# Side-chain preferences in a minibinder for 2-deoxy-D-gluconate 3-dehydrogenase

The starting design was a 65-residue minibinder that laid its first strand along a strand of the target, with its first helix packed alongside. The target was a bacterial 2-deoxy-D-gluconate 3-dehydrogenase, possibly a single domain of the enzyme.

Target sequence: MHRADEAFGPIDVLINNAGVEPGAKTYMMIDDEDWDTVFETNLKSAWALSQVYTEHVIQGDRKRGNIVNISSITDRRTIKGQFPYAISKAGLTRMTEVLALEAPRYGIRVNALAPGYILTDVSRVLLESDQAPEFEQRIPMRRFGQFEDLDGPLLLLVSEASRYMNGTVVIVDGGHTCASL

Starting binder sequence: MTIKDAFEIARIIKKKIPDAKIILAVSSDGKHFVLAAFSEKDELIIPFNSDDDKDEVEKKAKSLS

Co-folded model of the target and the binder:
Amino acid sequence: MHRADEAFGPIDVLINNAGVEPGAKTYMMIDDEDWDTVFETNLKSAWALSQVYTEHVIQGDRKRGNIVNISSITDRRTIKGQFPYAISKAGLTRMTEVLALEAPRYGIRVNALAPGYILTDVSRVLLESDQAPEFEQRIPMRRFGQFEDLDGPLLLLVSEASRYMNGTVVIVDGGHTCASL
Amino acid sequence: MTIKDAFEIARIIKKKIPDAKIILAVSSDGKHFVLAAFSEKDELIIPFNSDDDKDEVEKKAKSLS
């Protein structure tokens, strides 16, 4: 019996956008539940879903897929109070590179977007706090990003314009990771 | 609605609109998601998420032309 899903894969792009943080806690304040939740959510789920997505692509006729992992500049630059979060994002960036090596045999490319400080409803509490001017001053462009600043980079990664990009991390941070020590 | 339900509905959308581009954005451990289907001209056709009712979204997908 010929199935319609064998003609076309129904999901063209998978975006792994998991990201939880247990709050501003140093390594001595993190408990096992904080650790397990962060790693299960931010890292393990991305791997597990990438497997399911790959199985889906393999069953499709075109054998083509695209995975975008939402990482963070904390994958390479750190701040106090992000202990398991920063580690999970570093793991996700490295996972992107490993998947980029292993997934092309299935027609799948894998890239990451690494945002800096972006003003969202969730981050607004921190980024409009008393500490915000200090964080903002450290960014070379001297402002937080807006949610819309991610639109172009994300459109690049999800579209055919990025068809030869594989294993790349696109940083969108106003120069933050380039800032002087 | 589960991620497996989203895959089923995505198949319906592709059957109705073969040129649609379907993007699935998944958060948490695969329980929270957003799916959006776009036309060739990047116009939004149908969006839904994990909080939506499967039967309602499935009916909308089957009514696409």
């Amino acid at each position: 019996m010929h199935r319609a899903d064998e003609a076309f894969g129904p999901i063209d792009v998978l975006i792994n956008n998991a990201g939880v943080e247990p709050g501003a806690k140093t390594y001595m304040m993190i408990d096992d539940e904080d650790w397990d939740t962060v790693f299960e959510t931010n890292l393990k789920s991305a791997w597990a879903l990438s497997q399911v997505y790959t199985e889906h692509v393999i069953q499709g006729d075109r054998k083509r897929g695209n995975i975008v992992n939402i990482s963070s500049i904390t994958d390479r630059r750190t701040i106090k109070g992000q202990f398991p979060y920063a580690i999970s994002k570093a793991g996700l960036t490295r996972m992107t590179e490993v998947l980029a090596l292993e997934a092309p045999r299935y027609g799948i490319r894998v890239n990451a977007l690494a945002p800096g400080y972006i003003l969202t409803d969730v981050s607004r509490v921190l980024l409009e706090s008393d500490q915000a001017p200090e964080f903002e001053q450290r960014i070379p462009m001297r402002r937080f990003g807006q949610f819309e600043d991610l639109d172009g980079p994300l459109l690049l990664l999800v579209s055919e314009a990025s068809r030869y990009m594989n294993g790349t991390v696109v940083i969108v941070d106003g120069g933050h990771t380039c800032a002087s020590l | 609605m589960t991620i497996k339900d989203a895959f089923e509905i995505a198949r319906i959308i592709k059957k109705k609109i073969p040129d649609a581009k379907i993007i699935l954005a998944v958060s948490s451990d695969g329980k929270h998601f957003v799916l959006a289907a776009f036309s060739e001209k990047d116009e939004l056709i149908i969006p839904f998420n994990s909080d939506d009712d499967k039967d309602e979204v499935e009916k909308k997908a089957k009514s696409l032309s």

Binder residues I22, L24 and V26 formed backbone hydrogen bonds with the target between D12 and N17. From the helix, F7 packed against the target's I11, V52 and H56, while A10, R11 and K14 covered the target's P10. All structures and binding effects described here were computed, and only experiments could confirm them.

Each trial introduced substitutions into the baseline, the best binder up to that point, and was compared with it.

## The paired strand and its surroundings

Trial 1 combined V26S and L35K. V26 had packed against the target's L49 and made backbone hydrogen bonds with its I15 and N17, while L35, on the binder's second strand, only grazed the target's I11. The variant ranked lower and could not be placed reliably on the target. Two hydrophobic side chains had become polar, which may have weakened the interface or the binder's own core.

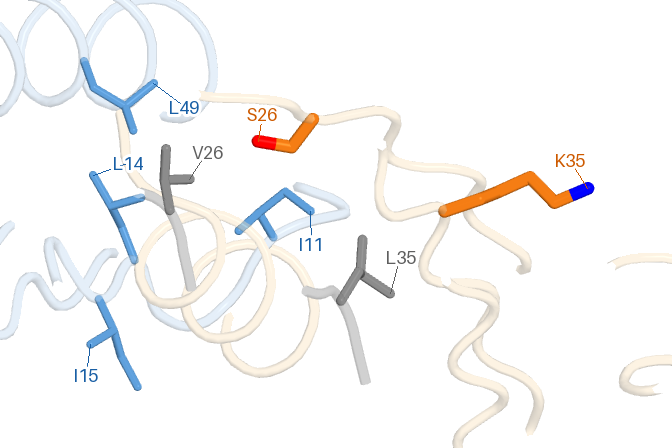
V26S and L35K superimposed on the earlier pose near target I11, L14, I15 and L49, with old side chains in gray, new ones in orange and target residues in blue. Each close-up shows one of several predicted models, with close polar atoms joined by dashes; the text counts only contacts that most of the models share.

Trial 2 tested I22R, replacing an isoleucine that packed on the target's P10 and I11 and hydrogen-bonded through its backbone to D12 and V13. Predicted affinity was essentially unchanged, and the starting design remained the baseline. The pose shifted, so that arginine lay against the target's D12, V13 and S159 and hydrogen-bonded to the backbone of V158. Binder I23 lost its packing on the target's V13 and I15 but gained a backbone bond to D12. Gains and losses apparently balanced.

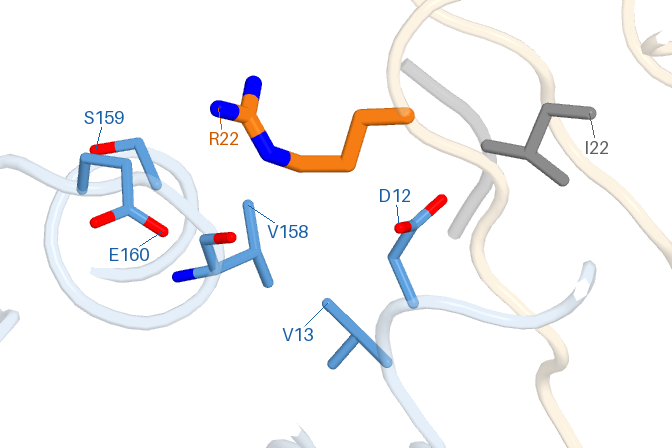
I22R with the old binder superimposed on the new pose, beside target D12, V13, V158, S159 and E160.

F7V, A20L and L24F entered together in trial 3. F7 had rested on the target's I11, V52 and H56, A20 had brushed its D12, and L24 had packed on its I11 and L14 while pairing with the target strand. Predicted affinity fell, and no dependable pose emerged. Shrinking one packed side chain and enlarging another could have spoiled the fit, although the substitutions could not be judged separately.

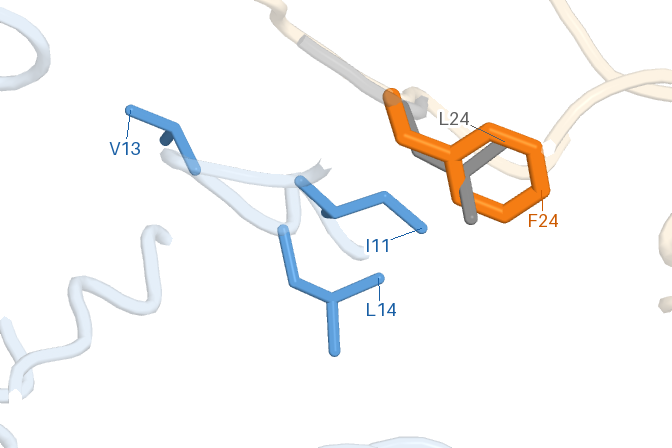
L24F beside target I11, V13 and L14.

Trial 4 made the single substitution I22F, where isoleucine sat against the target's P10 and I11. This design ranked lower, with its position on the target uncertain. A rigid aromatic ring was probably difficult to accommodate here, whereas the flexible arginine had found other contacts in a shifted pose.

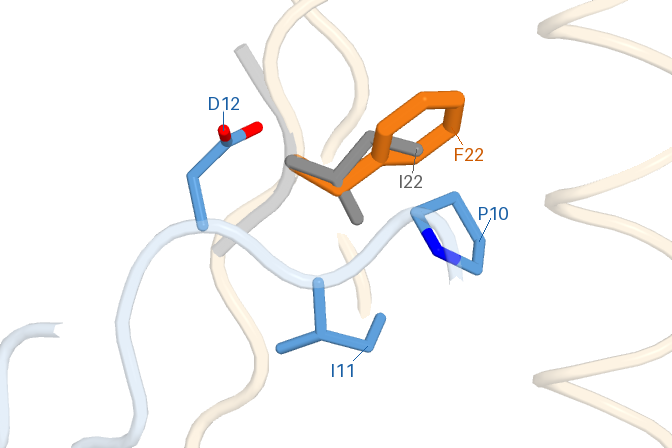
I22F beside target P10, I11 and D12.

## The helix over the target's P10 loop

In trial 5, R11K replaced a helix arginine that packed on the target's P10. Predicted affinity rose, and K11 passed into the baseline. Lysine kept both the positive charge and the contact with P10, so the contacts offered no clear explanation for the gain.

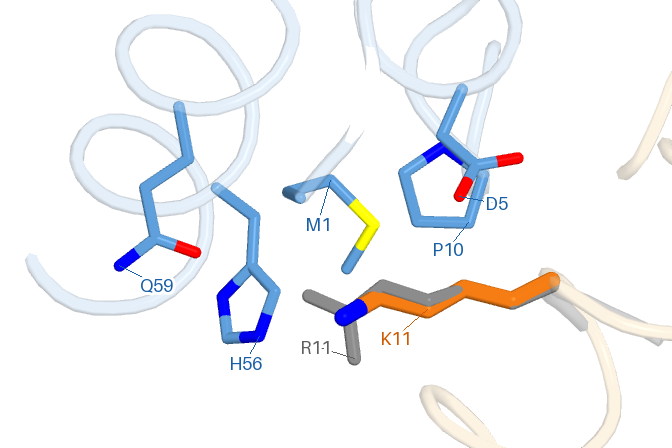
R11K with target M1, D5, P10, H56 and Q59.

Trial 6 made the reverse exchange one turn along the helix, K15R, at a lysine with only a glancing contact to the target's D5. Predicted affinity was lower, so K15 stayed. Arginine held no persistent contact with the target, but the loss of so marginal an interaction was at most a partial explanation.

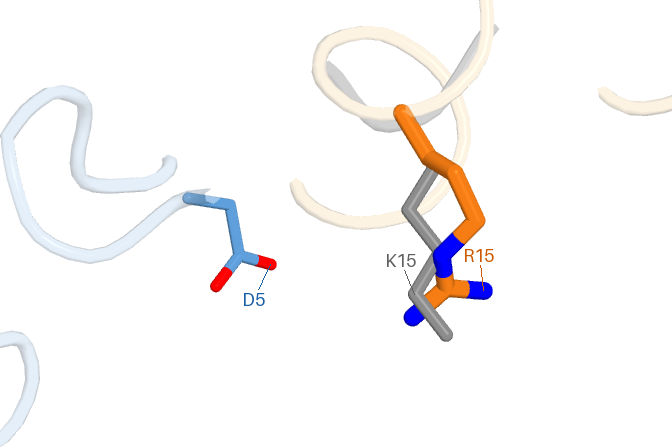
K15R near target D5.

## The strand beside the target's N17 and D12

Trial 7 introduced A25E at a strand position where alanine packed on the target's I15. Predicted affinity rose sharply, and the variant became the baseline. Glutamate retained the I15 contact and extended to the target's N17, packing against it and forming a hydrogen bond. The site probably suited a side chain whose methylene groups could cover a hydrophobic neighbor while its carboxylate accepted a bond from the asparagine amide.

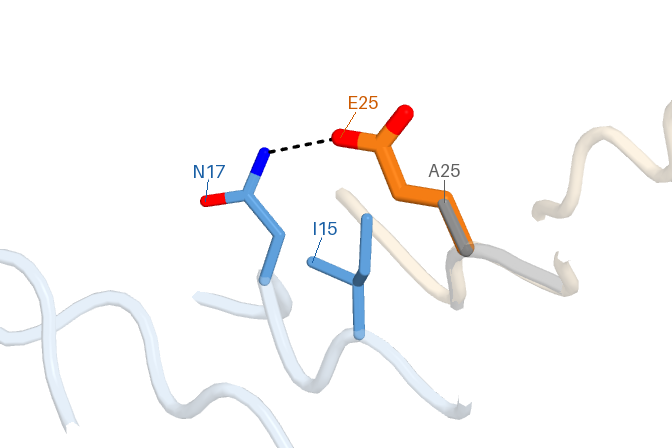
A25E with target I15 and N17.

Trial 8 paired A20R with E25Q. A20 had scarcely reached the target's D12, whereas E25 engaged its I15 and N17. The pair ranked far lower and was discarded. R20 remained peripheral, and Q25 kept the I15 packing but no longer contacted N17. Binder V26 also lost backbone bonds to the target's N17 and A18, and K14 left the target's P10. New packing by binder K21 and L35 did not compensate. These changes suggested that the carboxylate helped secure this end of the strand, though A20R may have contributed.

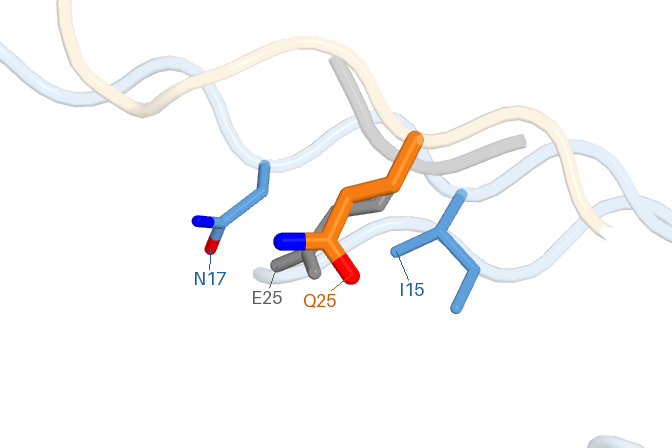
E25Q with target I15 and N17.

K11I and K21E made up trial 9. K11 had lain on the target's P10, while K21 had packed on its D12 and hydrogen-bonded to the backbone of its V158. Predicted affinity fell, leaving the baseline as it was. I11 of the binder touched the target's F8 instead of P10, and E21 lost the V158 bond and placed a negative charge near D12. Repulsion was a plausible cause, but could not be separated from the helix change.

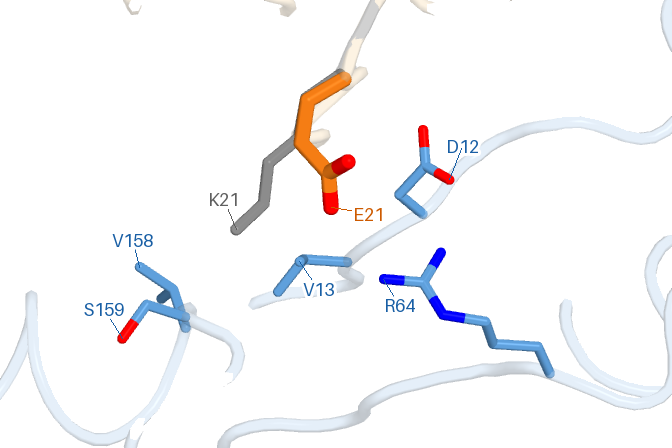
K21E among target D12, V13, R64, V158 and S159.

Trial 10 combined I22V and S28G. In the baseline, I22 packed on the target's I11 and bonded through its backbone to D12 and V13, while the loop residue S28 made a backbone bond to the target's G19. The variant ranked higher, and both substitutions were carried forward. Because the same contacts persisted, the reason was unclear. Valine may have fitted more easily while still favoring a strand, or glycine may have relaxed the loop.

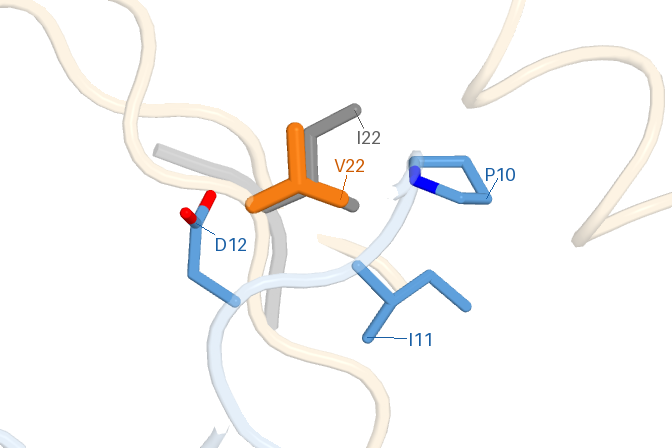
I22V beside target P10, I11 and D12.

## The helix face and the edges of the strand

Trial 11 tested K14R, at a lysine that packed on the target's P10 and formed a salt bridge with its D12. The ranking barely moved, and K14 was retained. Arginine preserved the salt bridge but lost the P10 contact, while binder A10 gained packing on the target's I11. Either positive side chain seemed able to serve the aspartate.

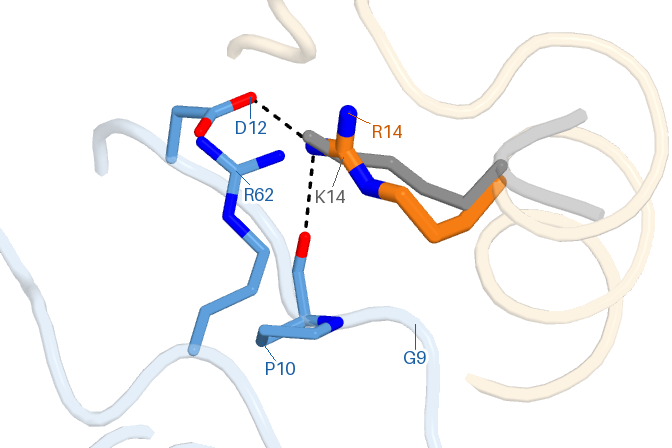
K14R with target G9, P10, D12 and R62.

Trial 12 brought together I3V, F7I and G28P. I3 had packed on the target's L49, F7 had spanned its I11, V52, Y53 and H56, and G28 had bonded to the backbone of its G19. Predicted affinity was much lower, and none was kept. V3 had no lasting target contact, and I7 only skimmed the target's P10, I11 and H56. P28 preserved the G19 bond, but binder V26 lost its backbone bond to the target's A18, and binder S27 its packing on N17. The smaller helix residues probably left a hydrophobic surface poorly covered, while proline may have distorted the strand's end.

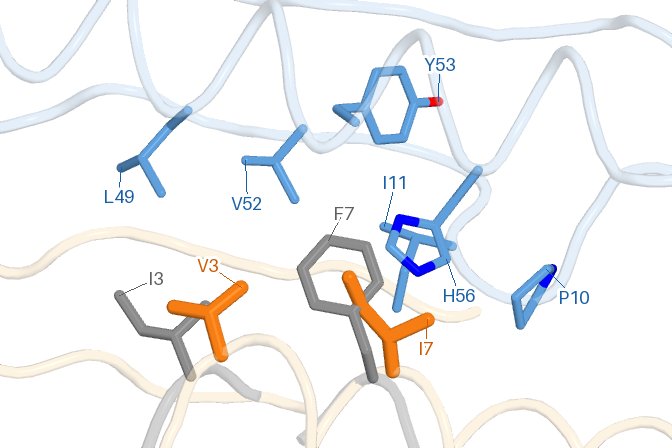
F7I and I3V with target P10, I11, L49, V52, Y53 and H56.

In trial 13, A20E accompanied L24F. A20 had lightly touched the target's D12, and L24 had packed on its I11 and L14. A large fall in predicted affinity followed, and the baseline stood. F24 maintained the backbone pairing and the I11 contact but lost L14, while E20 still only grazed D12. The ring may have fitted poorly, or the added acid may have been unfavorable near the aspartate. Both designs containing L24F ranked lower, but both also altered A20.

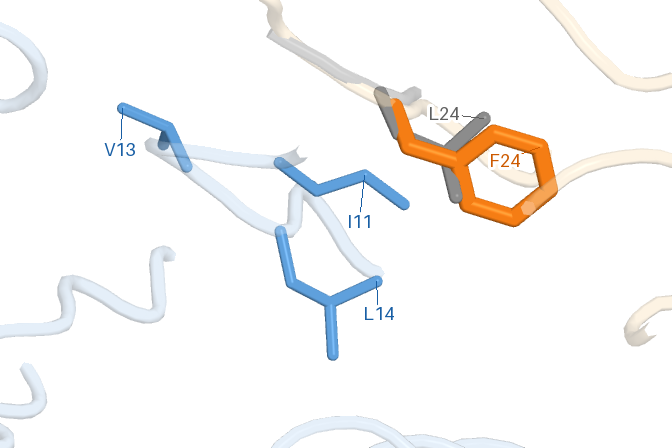
L24F with target I11, V13 and L14.

Trial 14 introduced I17V, K21F and H32E. Neither I17, in a binder loop, nor H32, on its second strand, had contacted the target consistently, whereas K21 packed on the target's D12 and bonded to the backbone of V158. Predicted affinity was higher, and all three joined the baseline. F21 packed on the target's D12 and V13, although the V158 bond disappeared, as did binder I23's packing on that residue. V17 and E32 remained without stable target contacts. Aromatic coverage of V13 could account for the gain, but indirect effects of the other substitutions could not be excluded.

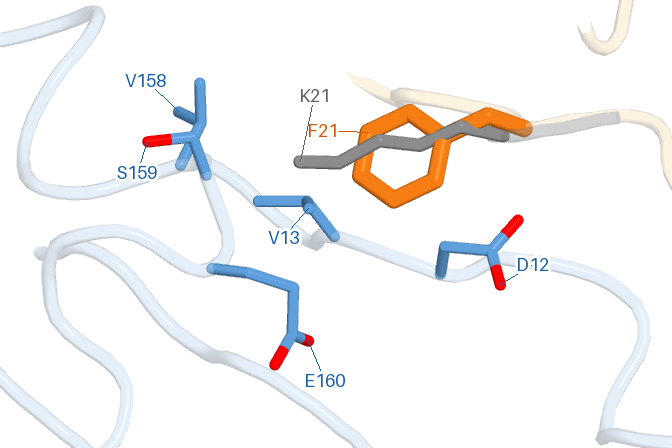
K21F among target D12, V13, V158, S159 and E160.

Trial 15 examined K11Y, replacing the lysine that lay on the target's P10. Predicted affinity stayed about level, so K11 remained. Tyrosine kept the P10 contact, packed on the target's H56 and hydrogen-bonded to H56 and Q59. These bonds may merely have replaced interactions with water, illustrating that added contacts need not improve a ranking.

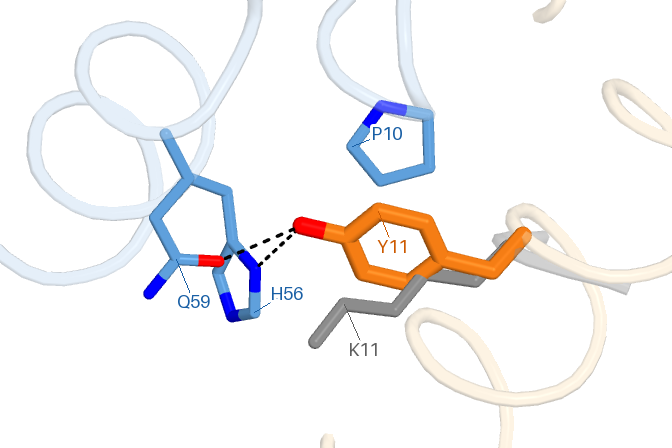
K11Y with target P10, H56 and Q59.

## The resulting interface

The best design came from trial 14 and carried R11K, I17V, K21F, I22V, A25E, S28G and H32E. It ranked far higher than the starting design, and its interface was predicted with confidence.

Final binder sequence: MTIKDAFEIAKIIKKKVPDAFVILEVSGDGKEFVLAAFSEKDELIIPFNSDDDKDEVEKKAKSLS

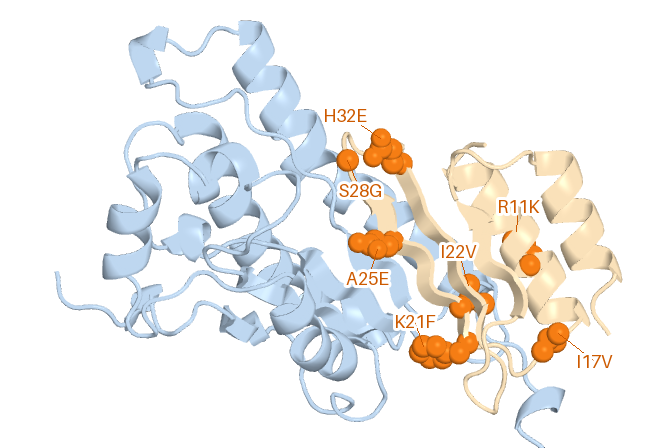
The final complex, with the target in pale blue, the binder in pale orange and side chains that differ from the start as orange spheres.

The predictions favored a binder strand paired with the target from D12 to G19, with compact aliphatic residues, V22, I23, L24 and V26, against the target's I11, V13, L14, I15 and L49. The clearest side-chain preference was glutamate at binder position 25, reaching the target's N17. On the helix, the favored designs retained I3 and aromatic F7 over the target's L49 to H56 surface, lysine at 11 on P10, where tyrosine did about as well, and a positive residue at 14 for D12. Phenylalanine at 21 and glycine at 28 were supported only in combination with other substitutions.

The predictions disfavored phenylalanine at binder position 22 and arginine at 15. Less certainly, because these changes never came alone, they argued against smaller residues at 3 and 7, larger ones at 20 and 24, glutamine at 25, polar residues at 26 and 35, proline at 28, and an acid at 21 beside the target's D12.